A surface that mixes opposite charges with aromatic rings and an exposed loop poses a double problem: a binder must cover the nonpolar parts while giving the polar groups partners to replace the water they lose. The site here, on a bacterial DUF3240 domain-containing protein, is such a surface, and the binder is an antibody Fv. Everything said about structure and binding comes from computational prediction, not measurement.

Target: MKLIVVMSIEEYADHLRKLFITHKVPVYSEAPIQGFKLHQEQHEQDDWFVHRHLTIYSHLIFAFVAADKAQELLSAIENYSKENKLLNPIRAFQLAVENAV

Starting binder: VH: EVQLQESGPSLVKPSQTLSLTCSVTGDDFYFYAYSWIRKFPGNKLEYMGYITPEGYTYYHPSLKSRISITRDTSKNQYYLQLNSVTTEDTATYYCARPLLGYWGQGTSVTVSS VL: DIVLTQSPATLSVTPGDSVSLSCRASQSVDNFLHWYQQKSHESPRLLIKYVSSRSSGIPSRFSGSGSGTDFTLSINSVETEDFGMYFCQQGYQDPDTFGGGTKLEIK

Predicted starting complex, target first:
Amino acid sequence: MKLIVVMSIEEYADHLRKLFITHKVPVYSEAPIQGFKLHQEQHEQDDWFVHRHLTIYSHLIFAFVAADKAQELLSAIENYSKENKLLNPIRAFQLAVENAV
Amino acid sequence: EVQLQESGPSLVKPSQTLSLTCSVTGDDFYFYAYSWIRKFPGNKLEYMGYITPEGYTYYHPSLKSRISITRDTSKNQYYLQLNSVTTEDTATYYCARPLLGYWGQGTSVTVSS
Amino acid sequence: DIVLTQSPATLSVTPGDSVSLSCRASQSVDNFLHWYQQKSHESPRLLIKYVSSRSSGIPSRFSGSGSGTDFTLSINSVETEDFGMYFCQQGYQDPDTFGGGTKLEIK
Repeated sequence: MKLIVVMSIEEYADHLRKLFITHKVPVYSEAPIQGFKLHQEQHEQDDWFVHRHLTIYSHLIFAFVAADKAQELLSAIENYSKENKLLNPIRAFQLAVENAV
Repeated sequence: EVQLQESGPSLVKPSQTLSLTCSVTGDDFYFYAYSWIRKFPGNKLEYMGYITPEGYTYYHPSLKSRISITRDTSKNQYYLQLNSVTTEDTATYYCARPLLGYWGQGTSVTVSS
Repeated sequence: DIVLTQSPATLSVTPGDSVSLSCRASQSVDNFLHWYQQKSHESPRLLIKYVSSRSSGIPSRFSGSGSGTDFTLSINSVETEDFGMYFCQQGYQDPDTFGGGTKLEIK
């Protein structure tokens, strides 16, 4: 079993919900979040983001799913971001679940 | 079902502005990027530019001084303006979401006196 | 700009033949290489995305392979409906670019 965690700006939230529904995720949860970037005035030259928007995340969606479903969702999120040239990258992770009750 | 449809003039005089509209039906317009692509006589394709879900635009460097891509999300439309056209701009113009496999039928534009 | 060179420019075949179309990039495009078919008076049709993934509804006789700079579209047992133009396109680096095309025609 994997925990899939997706962070985005709020503007992408509706599409991410549709994506979870389309990929038949039976249960998911979501929350608003406040993203922060520390040490901004101490940025070295050209922050490696020099060619894209600085993203501060405001939406979190997550679900506990089978490993194959987690990989399917990660691929779908990556494809959406690439195909639409999104300036605010969606960050998605899968984590192993060691134990559950 | 997603459908894209180009509209605009088929004939434009040199030095004028070409204006095209793409109308989109059948999907959530807001969430996707939209592109303009043209095919020249001789079957050469050029990716002219795109507009992102955030409203940011990218233009091919050879066109950036005279191209504009805009959108109206309330009408599910996006637009191409190409200023100062020459006969070299004669082409079939497509609106598209190419990696989702959705293309308009294309509109043939001739630039001539 | 990343230049995509397609070869051959024209490929004359008989239905039932198997063929390979080449696309070479001027620099690595990783796996961001896509293939389109365009018949006369039609819009381009997405065949293959990301080198080897067939688009929905594309027959299994179409397949893609390659990596980096060298890519191939293969058509096993060409059918009469397959004649037309074939283009590769890279989406690795802006501006997106297309190859010059290969015309697949009846011998």

Numbering is sequential along each chain. Binder residues carry VH or VL, and unprefixed residues are the target's. The site comprises helical stretches from E11 to K18 and N79 to N84, and the loop from K85 to N88. Each step mutates the baseline, the best design so far.

In step 1, the binder bearing VH T52->R/VL D94->N is predicted to stick to the target worse than the baseline. VH T52 in CDR-H2 rests against K85, and VL D94 in CDR-L3 forms a salt bridge with it. The variant cannot be placed reliably, but adding a positive charge and removing a negative one beside a lysine is plausibly costly.

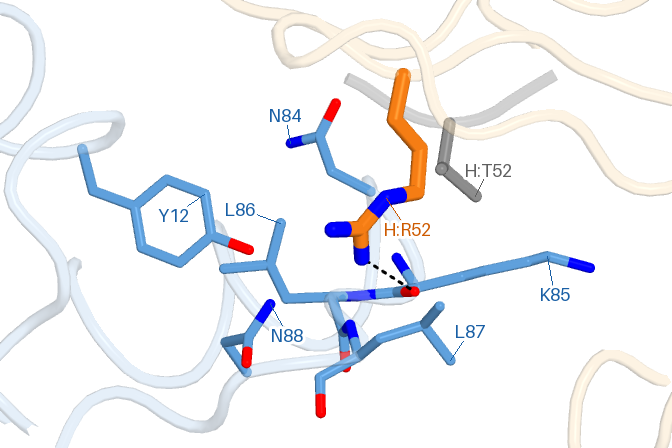
VH T52->R near N84, K85 and L86, with the old side chain gray, the new one orange and target residues blue. Here and below, any dashes link polar atoms that lie close in one sampled model; a bond that most other predictions lack is treated as absent in the text.

Step 2, VH E54->Y/VL D94->Y, has an unfavorable predicted effect on binding. VH E54 hydrogen-bonds to Y12 and the L87 backbone. No dependable complex emerges, perhaps because bulky, neutral tyrosines can reproduce neither those bonds nor the pairing of VL D94 with K85.

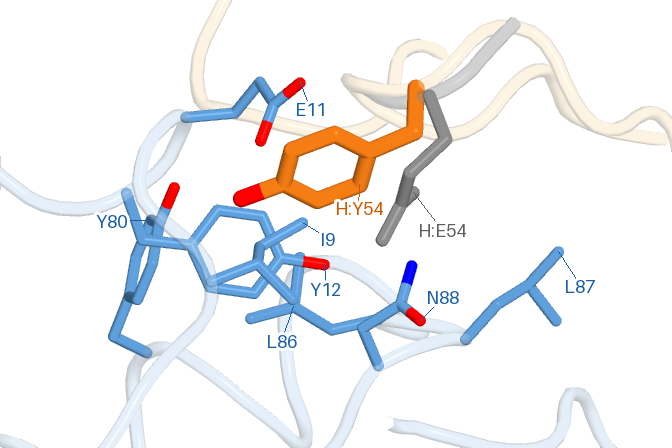
VH E54->Y laid onto the earlier pose, near Y12, L87 and N88.

For step 3, modeling suggests that upon VH A33->Q/VH L100->K the binder loses affinity. VH A33 in CDR-H1 touches N84 and shares a backbone hydrogen bond with it, while VH L100 in CDR-H3 only grazes E83. The variant's placement is uncertain, so contacts cannot explain the loss.

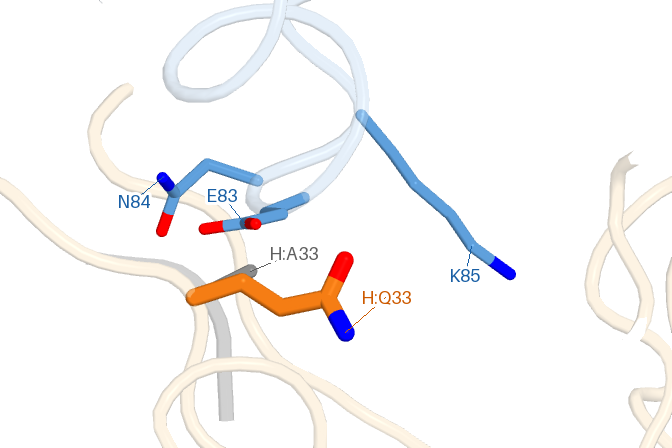
VH A33->Q near E83, N84 and K85.

In step 4, the binder with VH A33->L is expected to hold the target better. Leucine keeps the backbone bond and packing at N84 and also reaches K85, although VH Y32 loses touch with N84. The larger nonpolar group probably covers the hydrocarbon stem of the lysine. This design becomes the baseline.

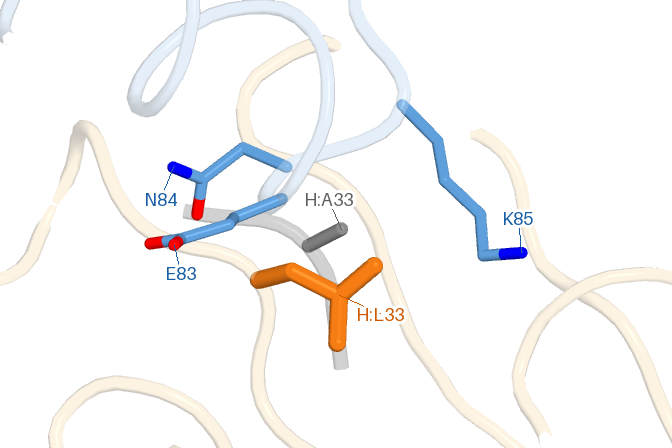
VH A33->L near E83, N84 and K85.

Step 5, VH L100->I/VL K49->Y, is computed to be unfavorable. VH I100 skims E83 just as leucine does. The framework residue VL K49, however, forms a salt bridge with E83, and tyrosine finds no lasting contact. That missing charge pair is the likelier cause, though VH E54 also slips off L86.

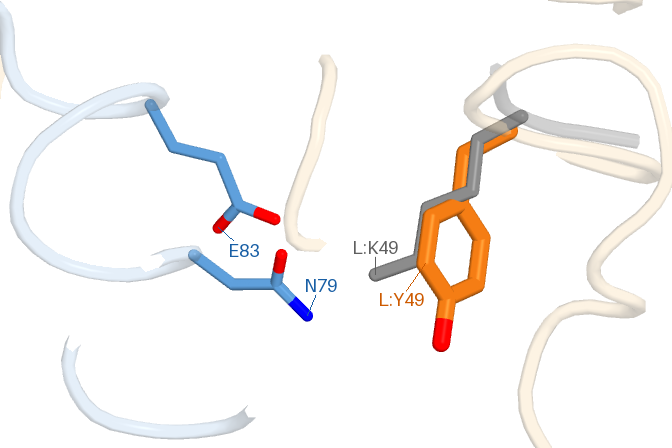
VL K49->Y near N79 and E83.

In step 6, the model has the binder losing affinity upon VH D27->I/VH D28->Y. Both CDR-H1 aspartates brush K18 in the baseline. VH I27 makes no stable contact, while VH Y28 and VH F31 now lie against K18. The added packing apparently does not repay the loss of negative charge near this lysine.

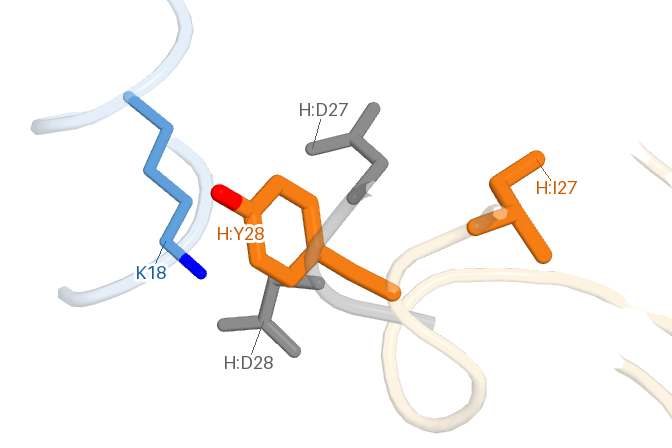
VH D27->I/VH D28->Y near K18.

Step 7's binder, bearing VH L33->I/VL Y50->D, is predicted to attach more weakly. Isoleucine preserves the contacts with N84 and K85. In CDR-L2, a ring lying against K82 gives way to a carboxylate close to the like-charged E83. Lost packing and repulsion may both contribute.

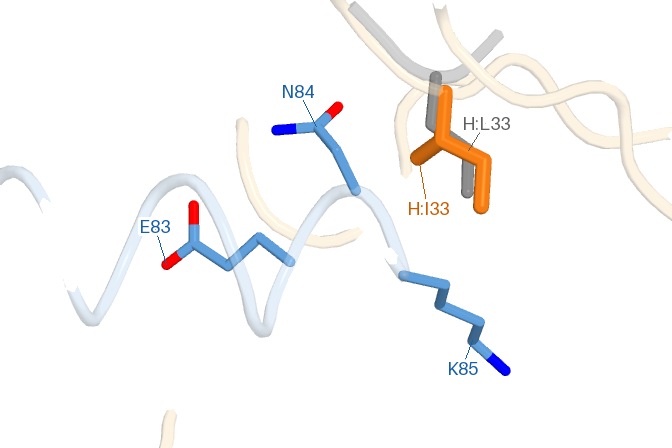
VH L33->I near E83, N84 and K85.

Step 8 is VH P98->N, and its modeled effect is unfavorable. This CDR-H3 proline has no persistent target contact, whereas asparagine touches E83. VH Y32 regains N84, and VH E54 leaves L86. Proline restricts the backbone, so its value may lie in holding the loop's shape.

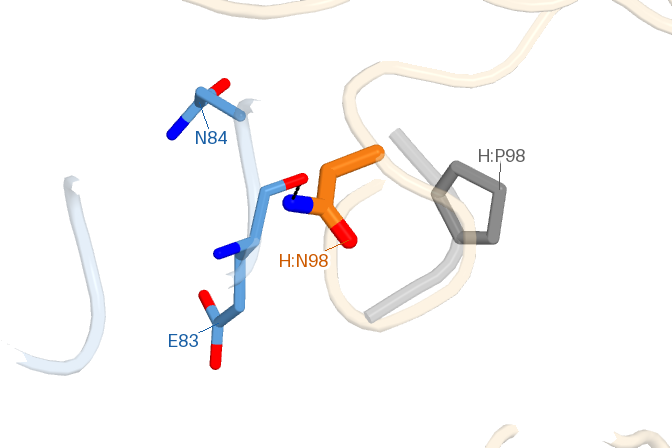
VH P98->N near E83 and N84, with the old binder laid onto the new pose.

In step 9, modeling indicates that upon VH F31->Y/VL S53->Q the binder gains affinity. The VH 31 ring trades packing on D14 for Y12 and Y80, keeping H15 and the backbone bond to Y80. VL Q53 just reaches N79, where serine has no regular contact. A better fit among the target's rings is a reasonable explanation, but the mutations are not tested separately. Both enter the baseline.

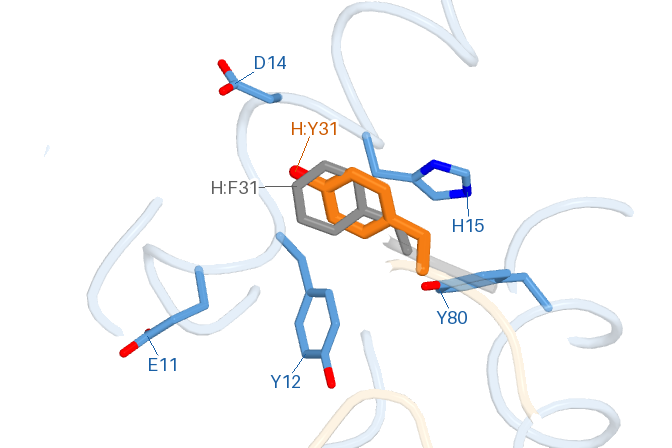
VH F31->Y near Y12, D14, H15 and Y80.

In step 10, the binder carrying VL D30->H/VL Y50->D is expected to bind less well. Neither residue at VL 30 engages the target consistently. VL D50 this time forms a salt bridge with K82, but gives up the tyrosine's packing on K82 and E83. Covering these side chains may be worth more than an exposed ion pair.

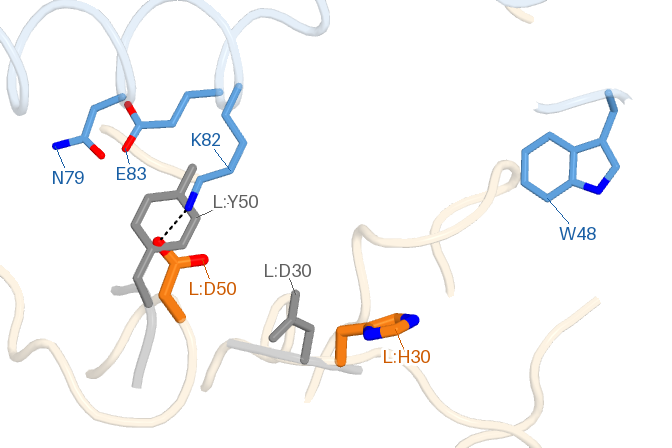
VL D30->H/VL Y50->D, with N79, K82 and E83.

Step 11 repeats VH P98->N on the newer baseline, and the predicted effect is again unfavorable. Asparagine now hydrogen-bonds to E83, VH L100 replaces VH L99 against E83, and VH Y32 gains H15 and N84. Meanwhile VH E54 loses its hydrogen bonds to N88. These shifts fit the idea that proline organizes the interface without touching the target.

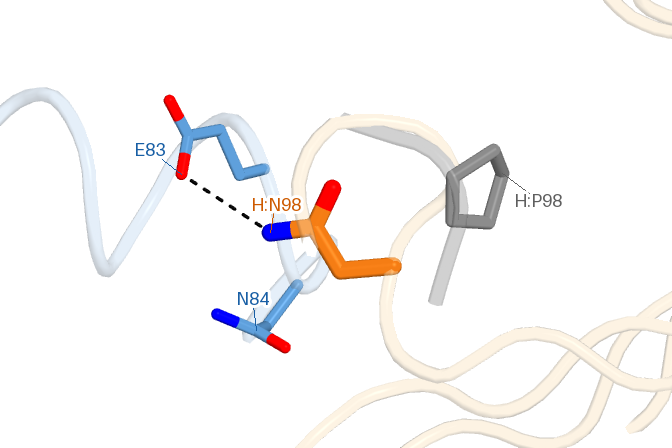
VH P98->N near E83 and N84, with the old binder superposed on the new pose.

For step 12, calculations suggest that upon VH D28->F/VL Y50->F the binder loses affinity. VL F50 keeps K82 and E83 and adds N79, and VH Y32 gains H15. But VH F28 abandons the aspartate's salt bridge with K18, and VH E54 lets go of N88. These polar losses probably outweigh the extra packing.

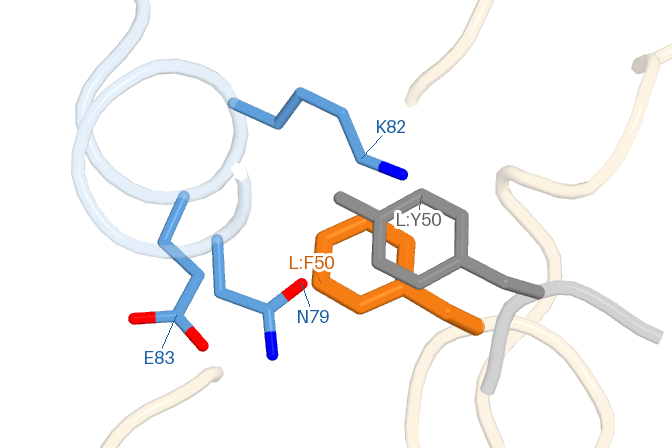
VL Y50->F near N79, K82 and E83.

In step 13, the binder bearing VH P53->Q/VL D96->S is predicted to stick far worse. VH P53 sits against N84 and L86, and VL D96 pairs with K85. With no trustworthy pose, we can only infer that a polar group beside L86, the loss of a partner for K85, or both, are responsible.

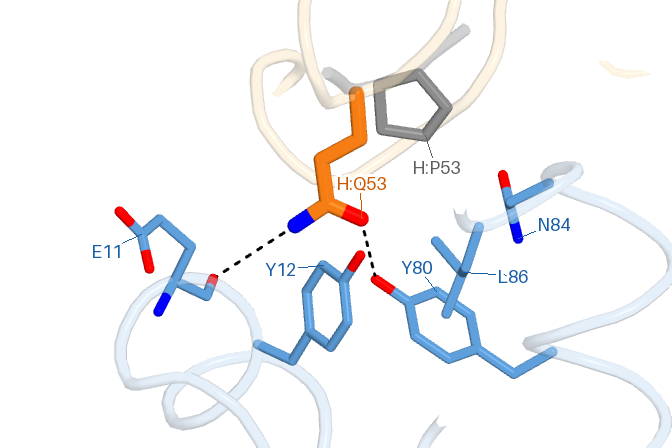
VH P53->Q near Y12, N84 and L86.

Step 14, VH P53->L/VH Y56->R, has a favorable computed effect. VH L53 keeps L86 and exchanges N84 for Y12, a suitable nonpolar setting for leucine. VH R56 retains the tyrosine's packing on L87 and adds a hydrogen bond to the K85 backbone. Elsewhere VH Y30 packs against and hydrogen-bonds to E11, and VH Y32 gains H15, while VH Y31 leaves Y12 and VH E54 releases N88. Either mutation could drive the gain, and both join the baseline.

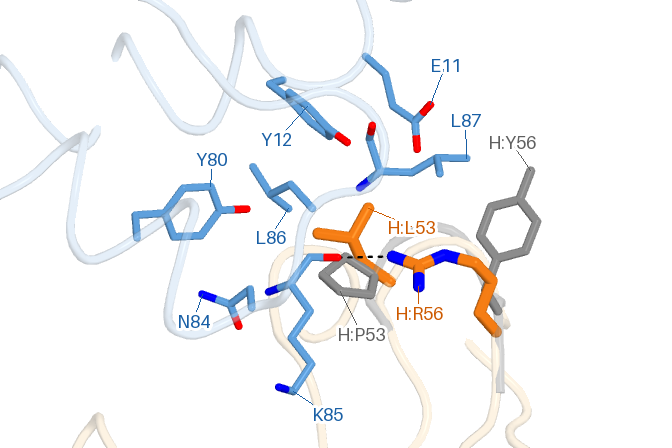
VH P53->L/VH Y56->R near Y12, K85, L86 and L87.

In step 15, modeling suggests that upon VH Y31->E/VH Y50->R the binder loses much affinity. VH Y31 lies against H15 and VH Y50 against K85. The variant has no credible pose. Charge mismatch is a possible cause, since the mutations would bring glutamate toward E11 and D14, and arginine toward K85.

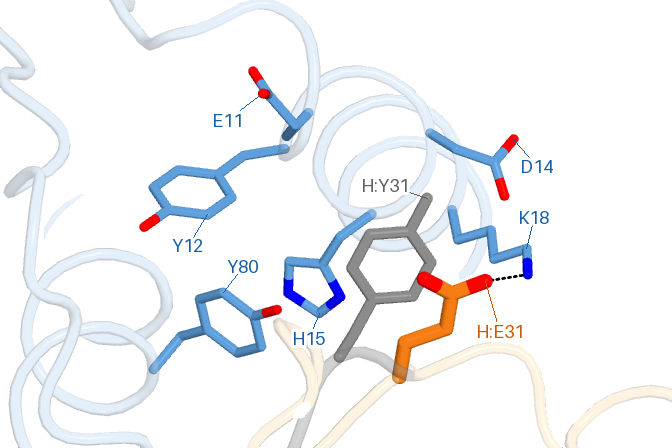
VH Y31->E near E11, D14, H15 and Y80.

In step 16, the binder with VH D28->K/VL Y50->N is expected to bind far more weakly. VH K28 loses the salt bridge and packing at K18, and may repel it. VL N50 hydrogen-bonds to N79 but no longer covers K82. VH Y30 also leaves E11, and gains elsewhere, including a salt bridge from VL D96 to K85, evidently do not compensate.

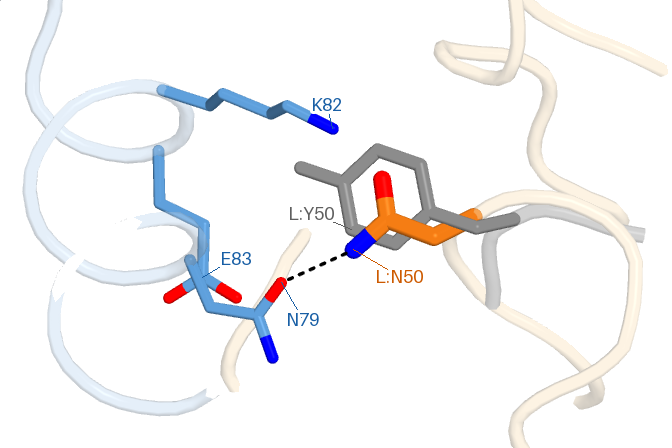
VL Y50->N near N79, K82 and E83.

The best design is that of step 14, carrying VH F31->Y/VH A33->L/VH P53->L/VH Y56->R/VL S53->Q. It is predicted to bind far better than the starting design, with moderate confidence in its modeled interface.

Final binder: VH: EVQLQESGPSLVKPSQTLSLTCSVTGDDFYYYLYSWIRKFPGNKLEYMGYITLEGRTYYHPSLKSRISITRDTSKNQYYLQLNSVTTEDTATYYCARPLLGYWGQGTSVTVSS VL: DIVLTQSPATLSVTPGDSVSLSCRASQSVDNFLHWYQQKSHESPRLLIKYVSQRSSGIPSRFSGSGSGTDFTLSINSVETEDFGMYFCQQGYQDPDTFGGGTKLEIK

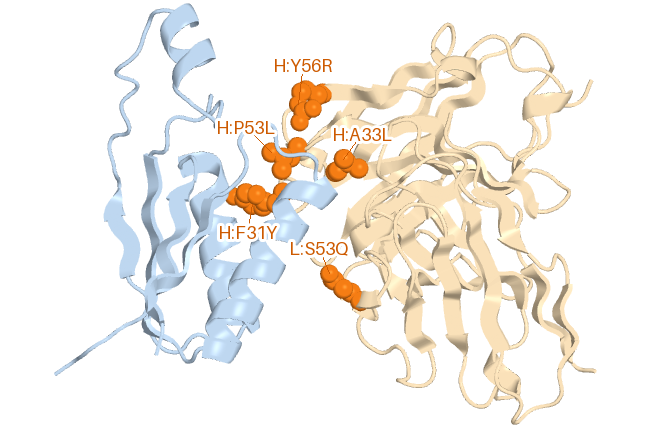
The final complex, with the target pale blue, the binder pale orange and side chains that differ from the start as orange spheres.

The predictions favor a binder that surrounds K85, with leucine at VH 33, tyrosine at VH 50 and aspartates at VL 94 and VL 96, though the final model shows the salt bridge only from VL 94. Along the rest of that loop, they favor leucine at VH 53 against Y12 and L86, glutamate at VH 54 bonding to Y12 and the L87 backbone, and arginine at VH 56 reaching the K85 backbone. On the helices, they favor tyrosines at VH 30 to 32 against E11, H15 and Y80, aromatic cover for K82 from VL F32 and VL Y50, and opposite charges for K18 and E83 from VH D28 and VL K49.

They disfavor removing these charge partners, placing like charges together, exchanging interface rings for small polar groups, and replacing VH P98 with asparagine merely to add a contact. Only the mutations at VH 33 and VH 98 are tested alone, so the other preferences remain more tentative.